Substitutions in a minibinder against acylphosphatase

The target was an acylphosphatase from Planctomycetaceae.

Target sequence: MSSDPANSDTGAKRVIFHGRVQGVGFRATTQSIASRFAVTGYVRNQADGTVELIAAGSCSEIDRFLSSIRDRFSANLTNVEEGNVTPAESFEQFEIRR

Starting binder: DPEVEADLAVIREAARALERGEMSEREFVRTYMRTRRRIRRRARRAGGNGERLLEIDDAAEDAFDRVDAEFLDRLPDIFRELAQ

Predicted structure:
């Protein structure tokens, strides 16, 4: 369990959401949730039926953001894959991508 | 594709009606689900694959960009209730 004041390292995570995640307002809800946290990045649908998310910010903000998404969609999700990444671009906001 | 565009217009108009208070949240989600099912069924009968279905869903989900945050908070529950 990490503590926000002690672990304010910045970074990024790539997350793949599996389940009933397309066609249920997942991207719009996620963007709305993101506005409550100091995170940037994007969320987009993938052709295989999953949703890809990149979140950049402090580790604690990213974890809180992802926890909020998991809570909101708990009945929809069957699996969530997370991994640390170094994205090739910087982000100025959290956006929906196509 | 005029049939896809017509159905997307149905979804866009429902979002406007919701915004104006002329349609409830549940009515909007029901309309969205029925229209999306219709588009996807038609696309599958025409031989459409996952990429085509993704394009349709991307365009349809634009309707959620304009709804308020309070509705978005309730949205997963409404979808779950109506899917039963």
């Amino acid at each position: 369990m990490s503590s926000d004041p002690a672990n304010s390292d910045t970074g990024a995570k790539r997350v793949i959401f599996h389940g009933r995640v397309q066609g249920v307002g997942f991207r719009a809800t996620t963007q709305s949730i993101a506005s409550r946290f100091a995170v940037t990045g994007y969320v987009r649908n993938q052709a295989d039926g999953t949703v890809e998310l990149i979140a950049a910010g402090s580790c604690s903000e990213i974890d809180r953001f992802l926890s909020s998404i998991r809570d909101r969609f708990s009945a929809n999700l069957t699996n969530v894959e997370e991994g640390n990444v170094t994205p090739a671009e910087s982000f100025e906001q959290f956006e929906i991508r196509r | 594709d005029p049939e896809v565009e017509a159905d997307l217009a149905v979804i866009r108009e429902a979002a406007r009606a919701l915004e104006r208070g002329e349609m409830s949240e549940r009515e909007f989600v029901r309309t969205y689900m029925r229209t999306r099912r219709r588009i996807r069924r038609r696309a599958r009968r025409a031989g459409g694959n996952g990429e085509r279905l993704l394009e349709i869903d991307d365009a349809a989900e634009d309707a959620f960009d304009r709804v308020d945050a309070e509705f978005l908070d309730r949205l997963p529950d409404i979808f779950r209730e109506l899917a039963q």

All structures and changes in binding described here were predicted, not measured.

Round 1. The variant carrying A69P and L72M seemed, by prediction, to bind less strongly than the starting design, which remained the template, meaning the best design so far. In binder helix 4, A69 had grazed target S32, whereas proline made no lasting contact. M72 kept the leucine's contact with target A28 and also reached T29 and S32, but binder E61 lost its hydrogen bond to the backbone of target G23. Proline may have distorted the helix, though the two substitutions were not separated.

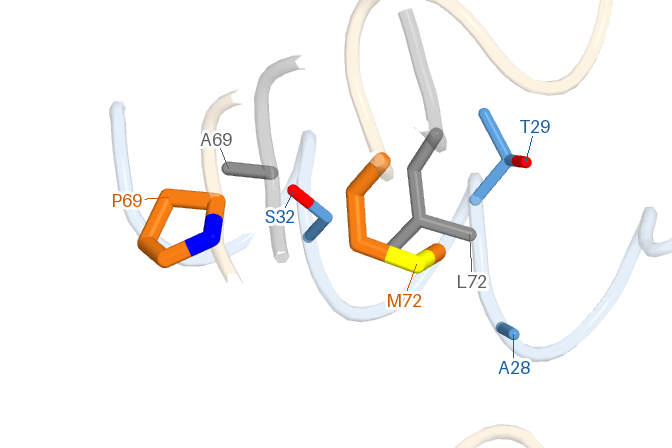
Binder L72M and A69P with target A28, T29 and S32, showing old side chains in gray, new ones in orange and target residues in blue. Only one of the repeated predictions is pictured each time, with dashes for its possible hydrogen bonds; the discussion ignores those that don't recur across predictions.

Round 2. Y32F probably left the binder holding the target about as tightly in the model, and the template was kept. In binder helix 2, the tyrosine had only brushed target G23, while phenylalanine rested against it. The hydroxyl apparently offered little net benefit in this design.

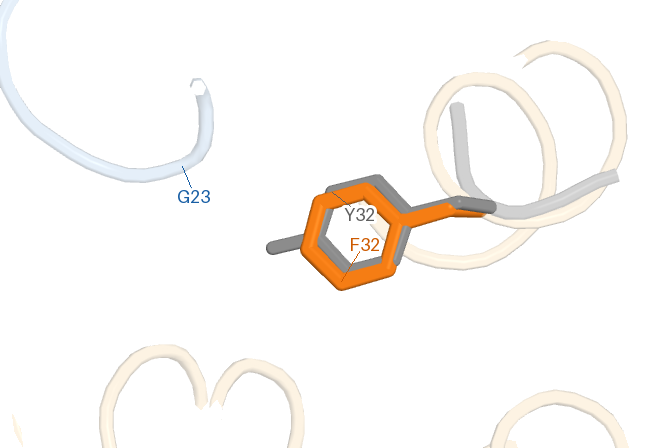
Binder Y32F beside target G23.

Round 3. It was D62W with L72Y that was evaluated, and the result was a looser predicted binder than the template, so neither was kept. D62, in binder helix 3, had formed a salt bridge with target R98, and the uncharged tryptophan found no stable partner. Binder Y72 spread from target A28 onto T29 and S32, while binder E61 again lost its bond to target G23. The wider packing may not have repaid the lost polar contacts.

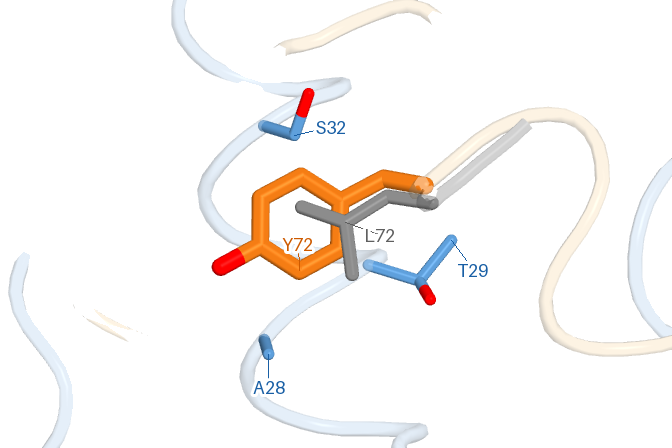
Binder L72Y with target A28, T29 and S32.

Round 4. The binder was altered by L54E and E61Y, both in helix 3. Its predicted grip was greatly loosened, and the template stood. L54 had lain against target N45, Q46 and A47, while E61 had bonded to the target's G23 backbone and paired with its R27. The variant could not be placed reliably, so its contacts were unknown. Charging a packing residue and replacing a carboxylate with a bulky ring were both plausible costs.

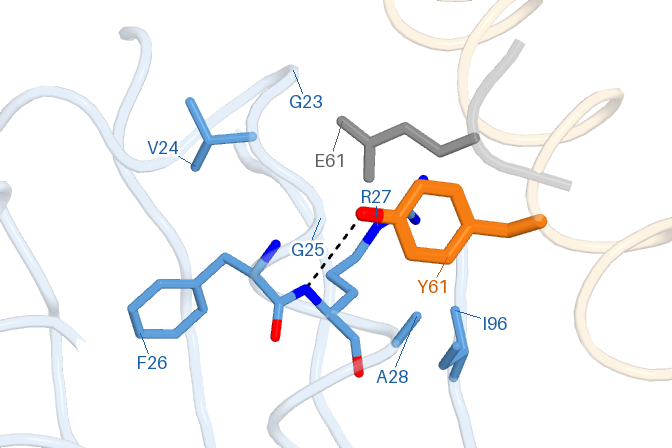
Binder E61Y with target G23 through A28 and I96.

Round 5. Assuming the binder acquired Y32K and L72Y, the complex was expected to be much less stable, and the pair was dropped. Binder Y32 had sat at the edge of target G23, and L72 against target A28. No dependable arrangement emerged to explain the loss, although a lysine might be unwelcome near this arginine-rich surface.

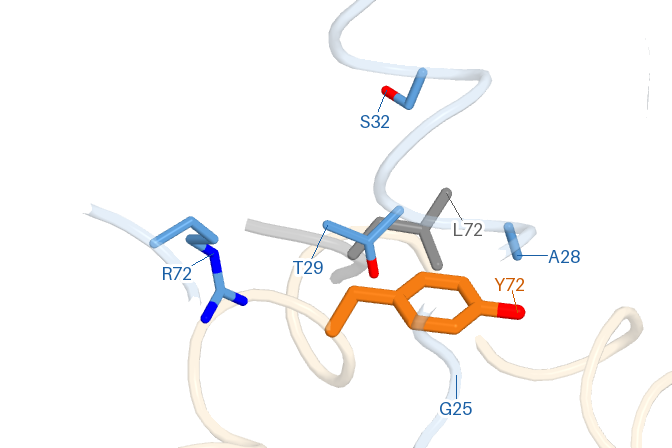
Binder L72Y with target G25, A28, T29, S32 and R72.

Round 6. In terms of predicted binding, R36M with F64Y made the binder far inferior to the template, which was retained. R36, in binder helix 2, had leaned on target G23, and F64, in helix 3, had covered target G25 and A28. The variant's position was too uncertain to yield contacts. Such small residues let a ring approach the backbone closely, perhaps leaving no room for a hydroxyl, but R36M could equally have been responsible.

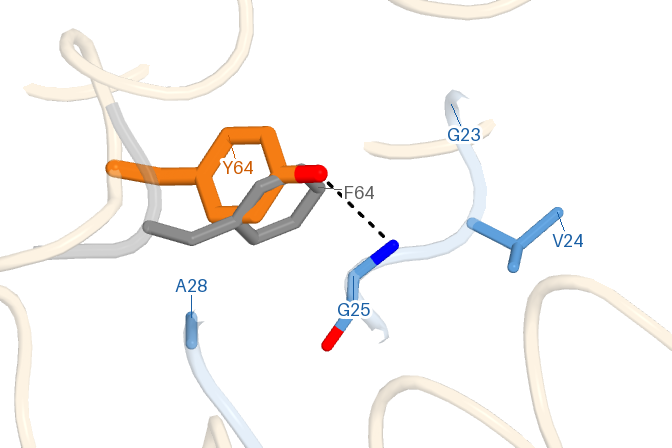
Binder F64Y with target G23, V24, G25 and A28.

Round 7. The variant with D57N and E61D appeared in the model to bind more strongly, and it became the template. In binder helix 3, D57 had only skimmed target Q22, G23 and R27, whereas N57 lay against Q22 and hydrogen-bonded to it. D61 gave up the glutamate's salt bridge with target R27, but settled against G23 and bonded to N45 and the backbone of G23 and V24. Binder D62 picked up target R27, and binder P76 lost touch with target F73. The shorter acid plausibly fitted the loop's backbone amides better, though either substitution could have supplied the gain.

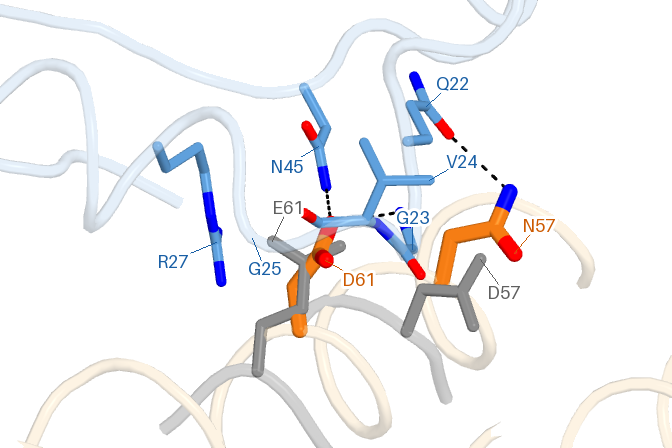
Binder E61D and D57N with target Q22 through G25, R27 and N45.

Round 8. L72E and P76Q probably left the binder attached far less tightly, according to the prediction, and were discarded. In binder helix 4, E72 lost the leucine's hold on target A28, and Q76 bonded to target T29, where proline had rested on target R72. The binder shifted, losing packing at target Q22 and G23 and the hydrogen bond that its Y32 had by then made to G23. Target R72 gained a salt bridge with binder D77 but also came near the like charge of binder R80. The new polar contacts seemed a poor exchange for the earlier fit.

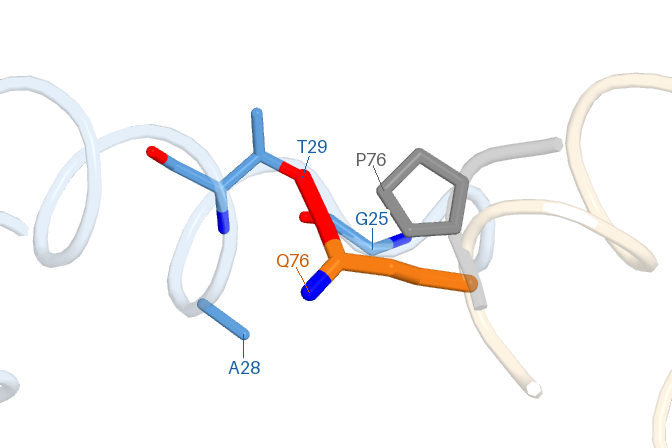
Binder P76Q with target G25, A28 and T29, the old binder superimposed on the new pose.

Round 9. It was the pairing of D7H and D58N that was assessed, giving a tighter predicted binder that became the template. Position 7, in binder helix 1, had no persistent target contact before or after. In helix 3, N58 kept the hydrogen bonds to target R27 and N45 and replaced the aspartate's salt bridge to R27 with a hydrogen bond. Binder P76 regained target F73. A neutral amide may have sufficed because binder D62 already paired with R27, but an indirect effect of D7H was not excluded.

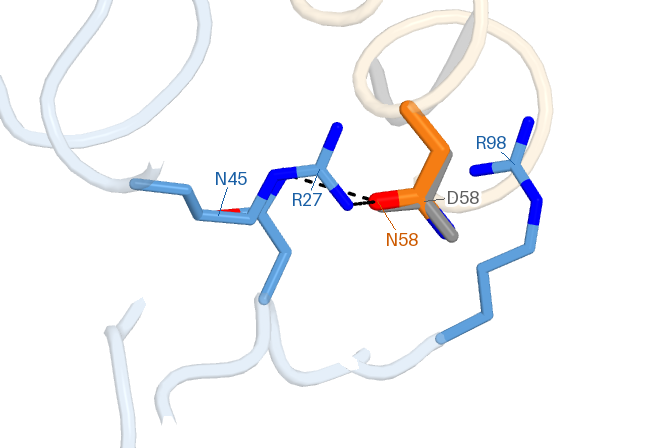
Binder D58N with target R27, N45 and R98.

Round 10. The binder was changed by F79M, in helix 4. Its computed grip stayed about the same, and the template kept F79. Both side chains lay against target V24, suggesting that this hydrophobic contact did not require a ring.

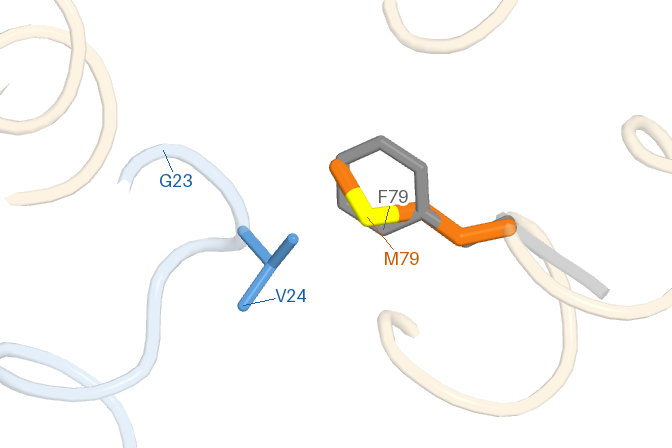
Binder F79M with target G23 and V24.

Round 11. With G50N and L72E in the binder, the complex was expected to be far less stable, so the template was unchanged. In binder helix 3, N50 packed against target A47, which glycine had hardly reached, but E72 again abandoned target A28. Binder Y32 lost its hold on target G23 and binder N58 its backbone hydrogen bond with target R27, although binder D65 gained a salt bridge to R27. As in round 8, glutamate appeared ill suited to a small nonpolar patch.

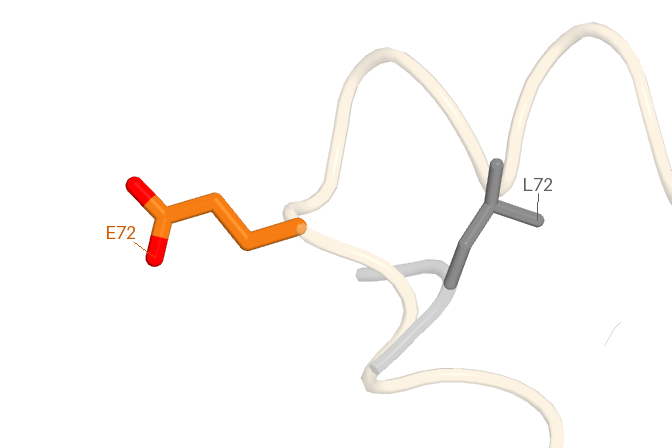
Binder L72E, with the old binder superimposed on the new pose and no target residue near enough to draw.

Round 12. For binding the target, D61E with D62Y was predicted to make the binder inferior to the template, and both were rejected. E61 recovered the salt bridge to target R27 and kept G23 and N45, but lost the aspartate's bonds to the V24 and G25 backbone. Y62 merely rested on target R98, where D62 had paired with both R27 and R98. Binder N58 lost its backbone bond with R27, and new contacts, including a salt bridge from binder D65 to R98, apparently did not compensate. This fitted a preference for the shorter acid at 61 without isolating it.

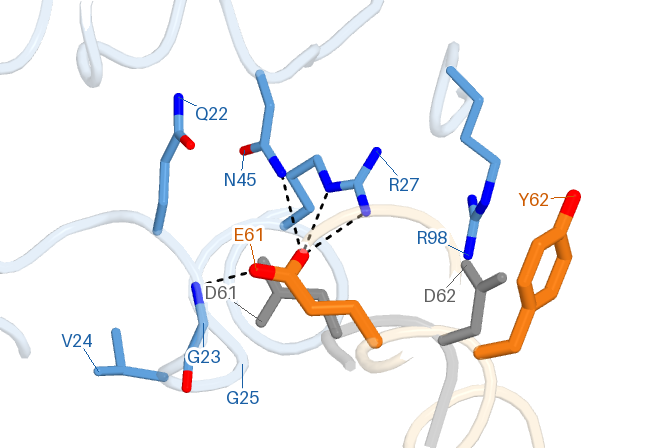
Binder D61E and D62Y with target Q22 through G25, R27, N45 and R98.

Round 13. The Y32T and L72T variant seemed to bind less strongly than the template in the model, and was set aside. T32 scarcely reached target G23, which tyrosine had both covered and hydrogen-bonded, and T72 touched target T29 instead of A28. Among other changes, binder F64 gained contact with target G23, while binder D73 lost its salt bridge to target R72. Threonine may have been too short at either position.

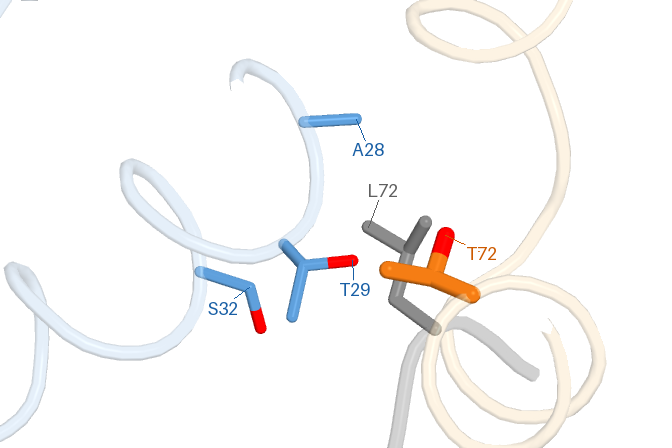
Binder L72T with target A28, T29 and S32.

Round 14. L54I and L72V probably left the binder much more loosely bound, by prediction, and the template stayed. I54 met the same target residues as leucine, N45, Q46 and A47, while V72 touched target A28 and added T29. Target R72 switched from binder D73 to D77, with the positive binder R80 nearby, and binder D65 paired with target R27. These contacts did not readily explain so large a loss, though beta-branched residues generally suit helices less well than leucine.

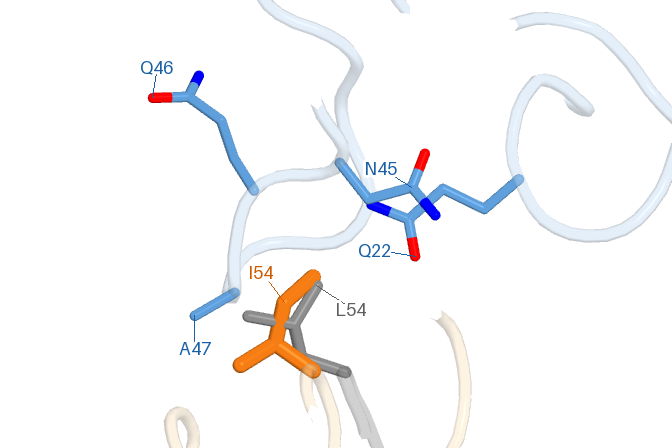
Binder L54I with target Q22, N45, Q46 and A47.

Round 15. It was R36Q with D61L that was examined, and the result was a far looser predicted binder, which was not carried forward. Binder R36 had touched target G23, and D61 had bonded to target N45 and the backbone of G23, V24 and G25. No trustworthy placement was found for the variant. A leucine side chain cannot accept those hydrogen bonds, a likely cost, although R36Q may have contributed.

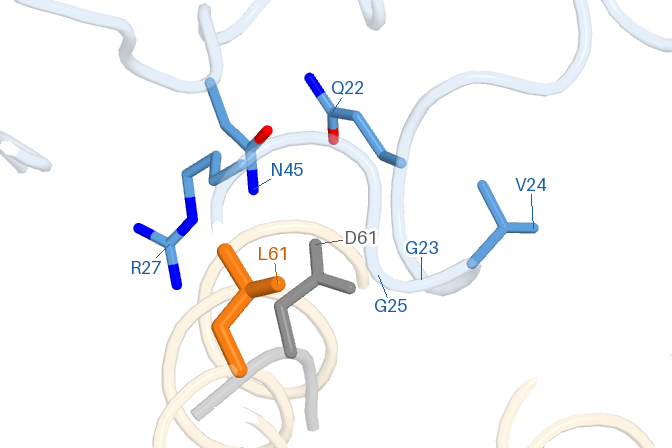
Binder D61L with target Q22 through G25, R27 and N45, the variant superimposed on the earlier design's pose.

Round 16. The binder was altered by R36Y alone, in helix 2. Its predicted grip was thereby tightened, and the variant became the template. Tyrosine lay against target G23 as arginine had, so the contacts did not explain the gain. A flat ring may have covered the glycine better, or removing a positive charge may have eased the approach to a basic surface.

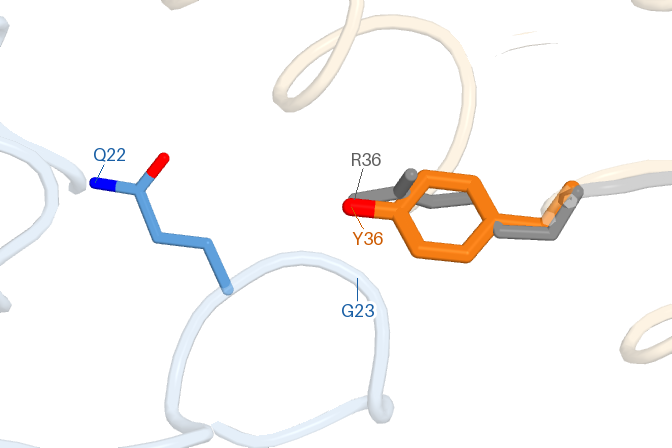
Binder R36Y with target Q22 and G23.

The best design overall came from round 16. It carried D7H, R36Y, D57N, D58N and E61D, and was predicted to bind far better than the starting design, with a confidently modelled interface.

Final binder: DPEVEAHLAVIREAARALERGEMSEREFVRTYMRTYRRIRRRARRAGGNGERLLEINNAADDAFDRVDAEFLDRLPDIFRELAQ

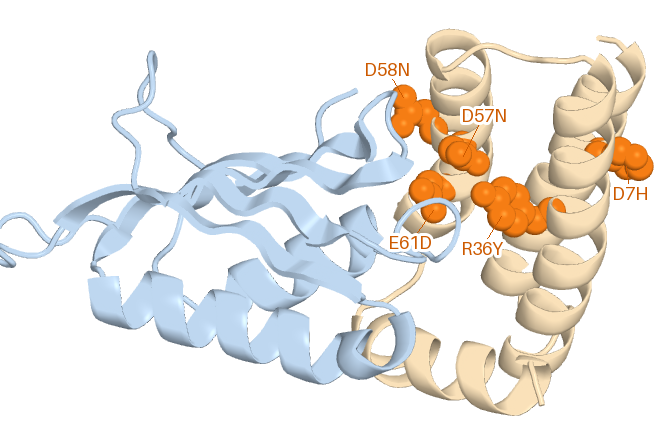
The whole final complex, with the target in pale blue, the binder in pale orange and side chains that differ from the start as orange spheres.

The predictions favored a center of short polar side chains on binder helix 3. Aspartate at 61 bonded to the backbone of target G23, V24 and G25, asparagine at 57 to target Q22, and asparagine at 58 to target R27 and N45, while aspartate at 62 paired with target R27 and R98.

Around this center they favored aromatic and nonpolar side chains: binder Y32 and Y36 on target G23, L54 on target N45 through A47, F64 on target V24 and G25, L72 on target A28 and T29, and P76 on target R72 and F73. Binder position 79 accepted phenylalanine or methionine against target V24, and binder D73 supplied an acid for target R36.

They disfavored variants that lengthened or neutralized the acid at binder position 61, put an aromatic residue at 62, placed lysine or threonine at 32, or replaced L54, F64 or L72, even with a similar residue. Each of those losses came from paired substitutions, so the individual preferences remained inferences, and R36Y was the only gain traced to a single substitution.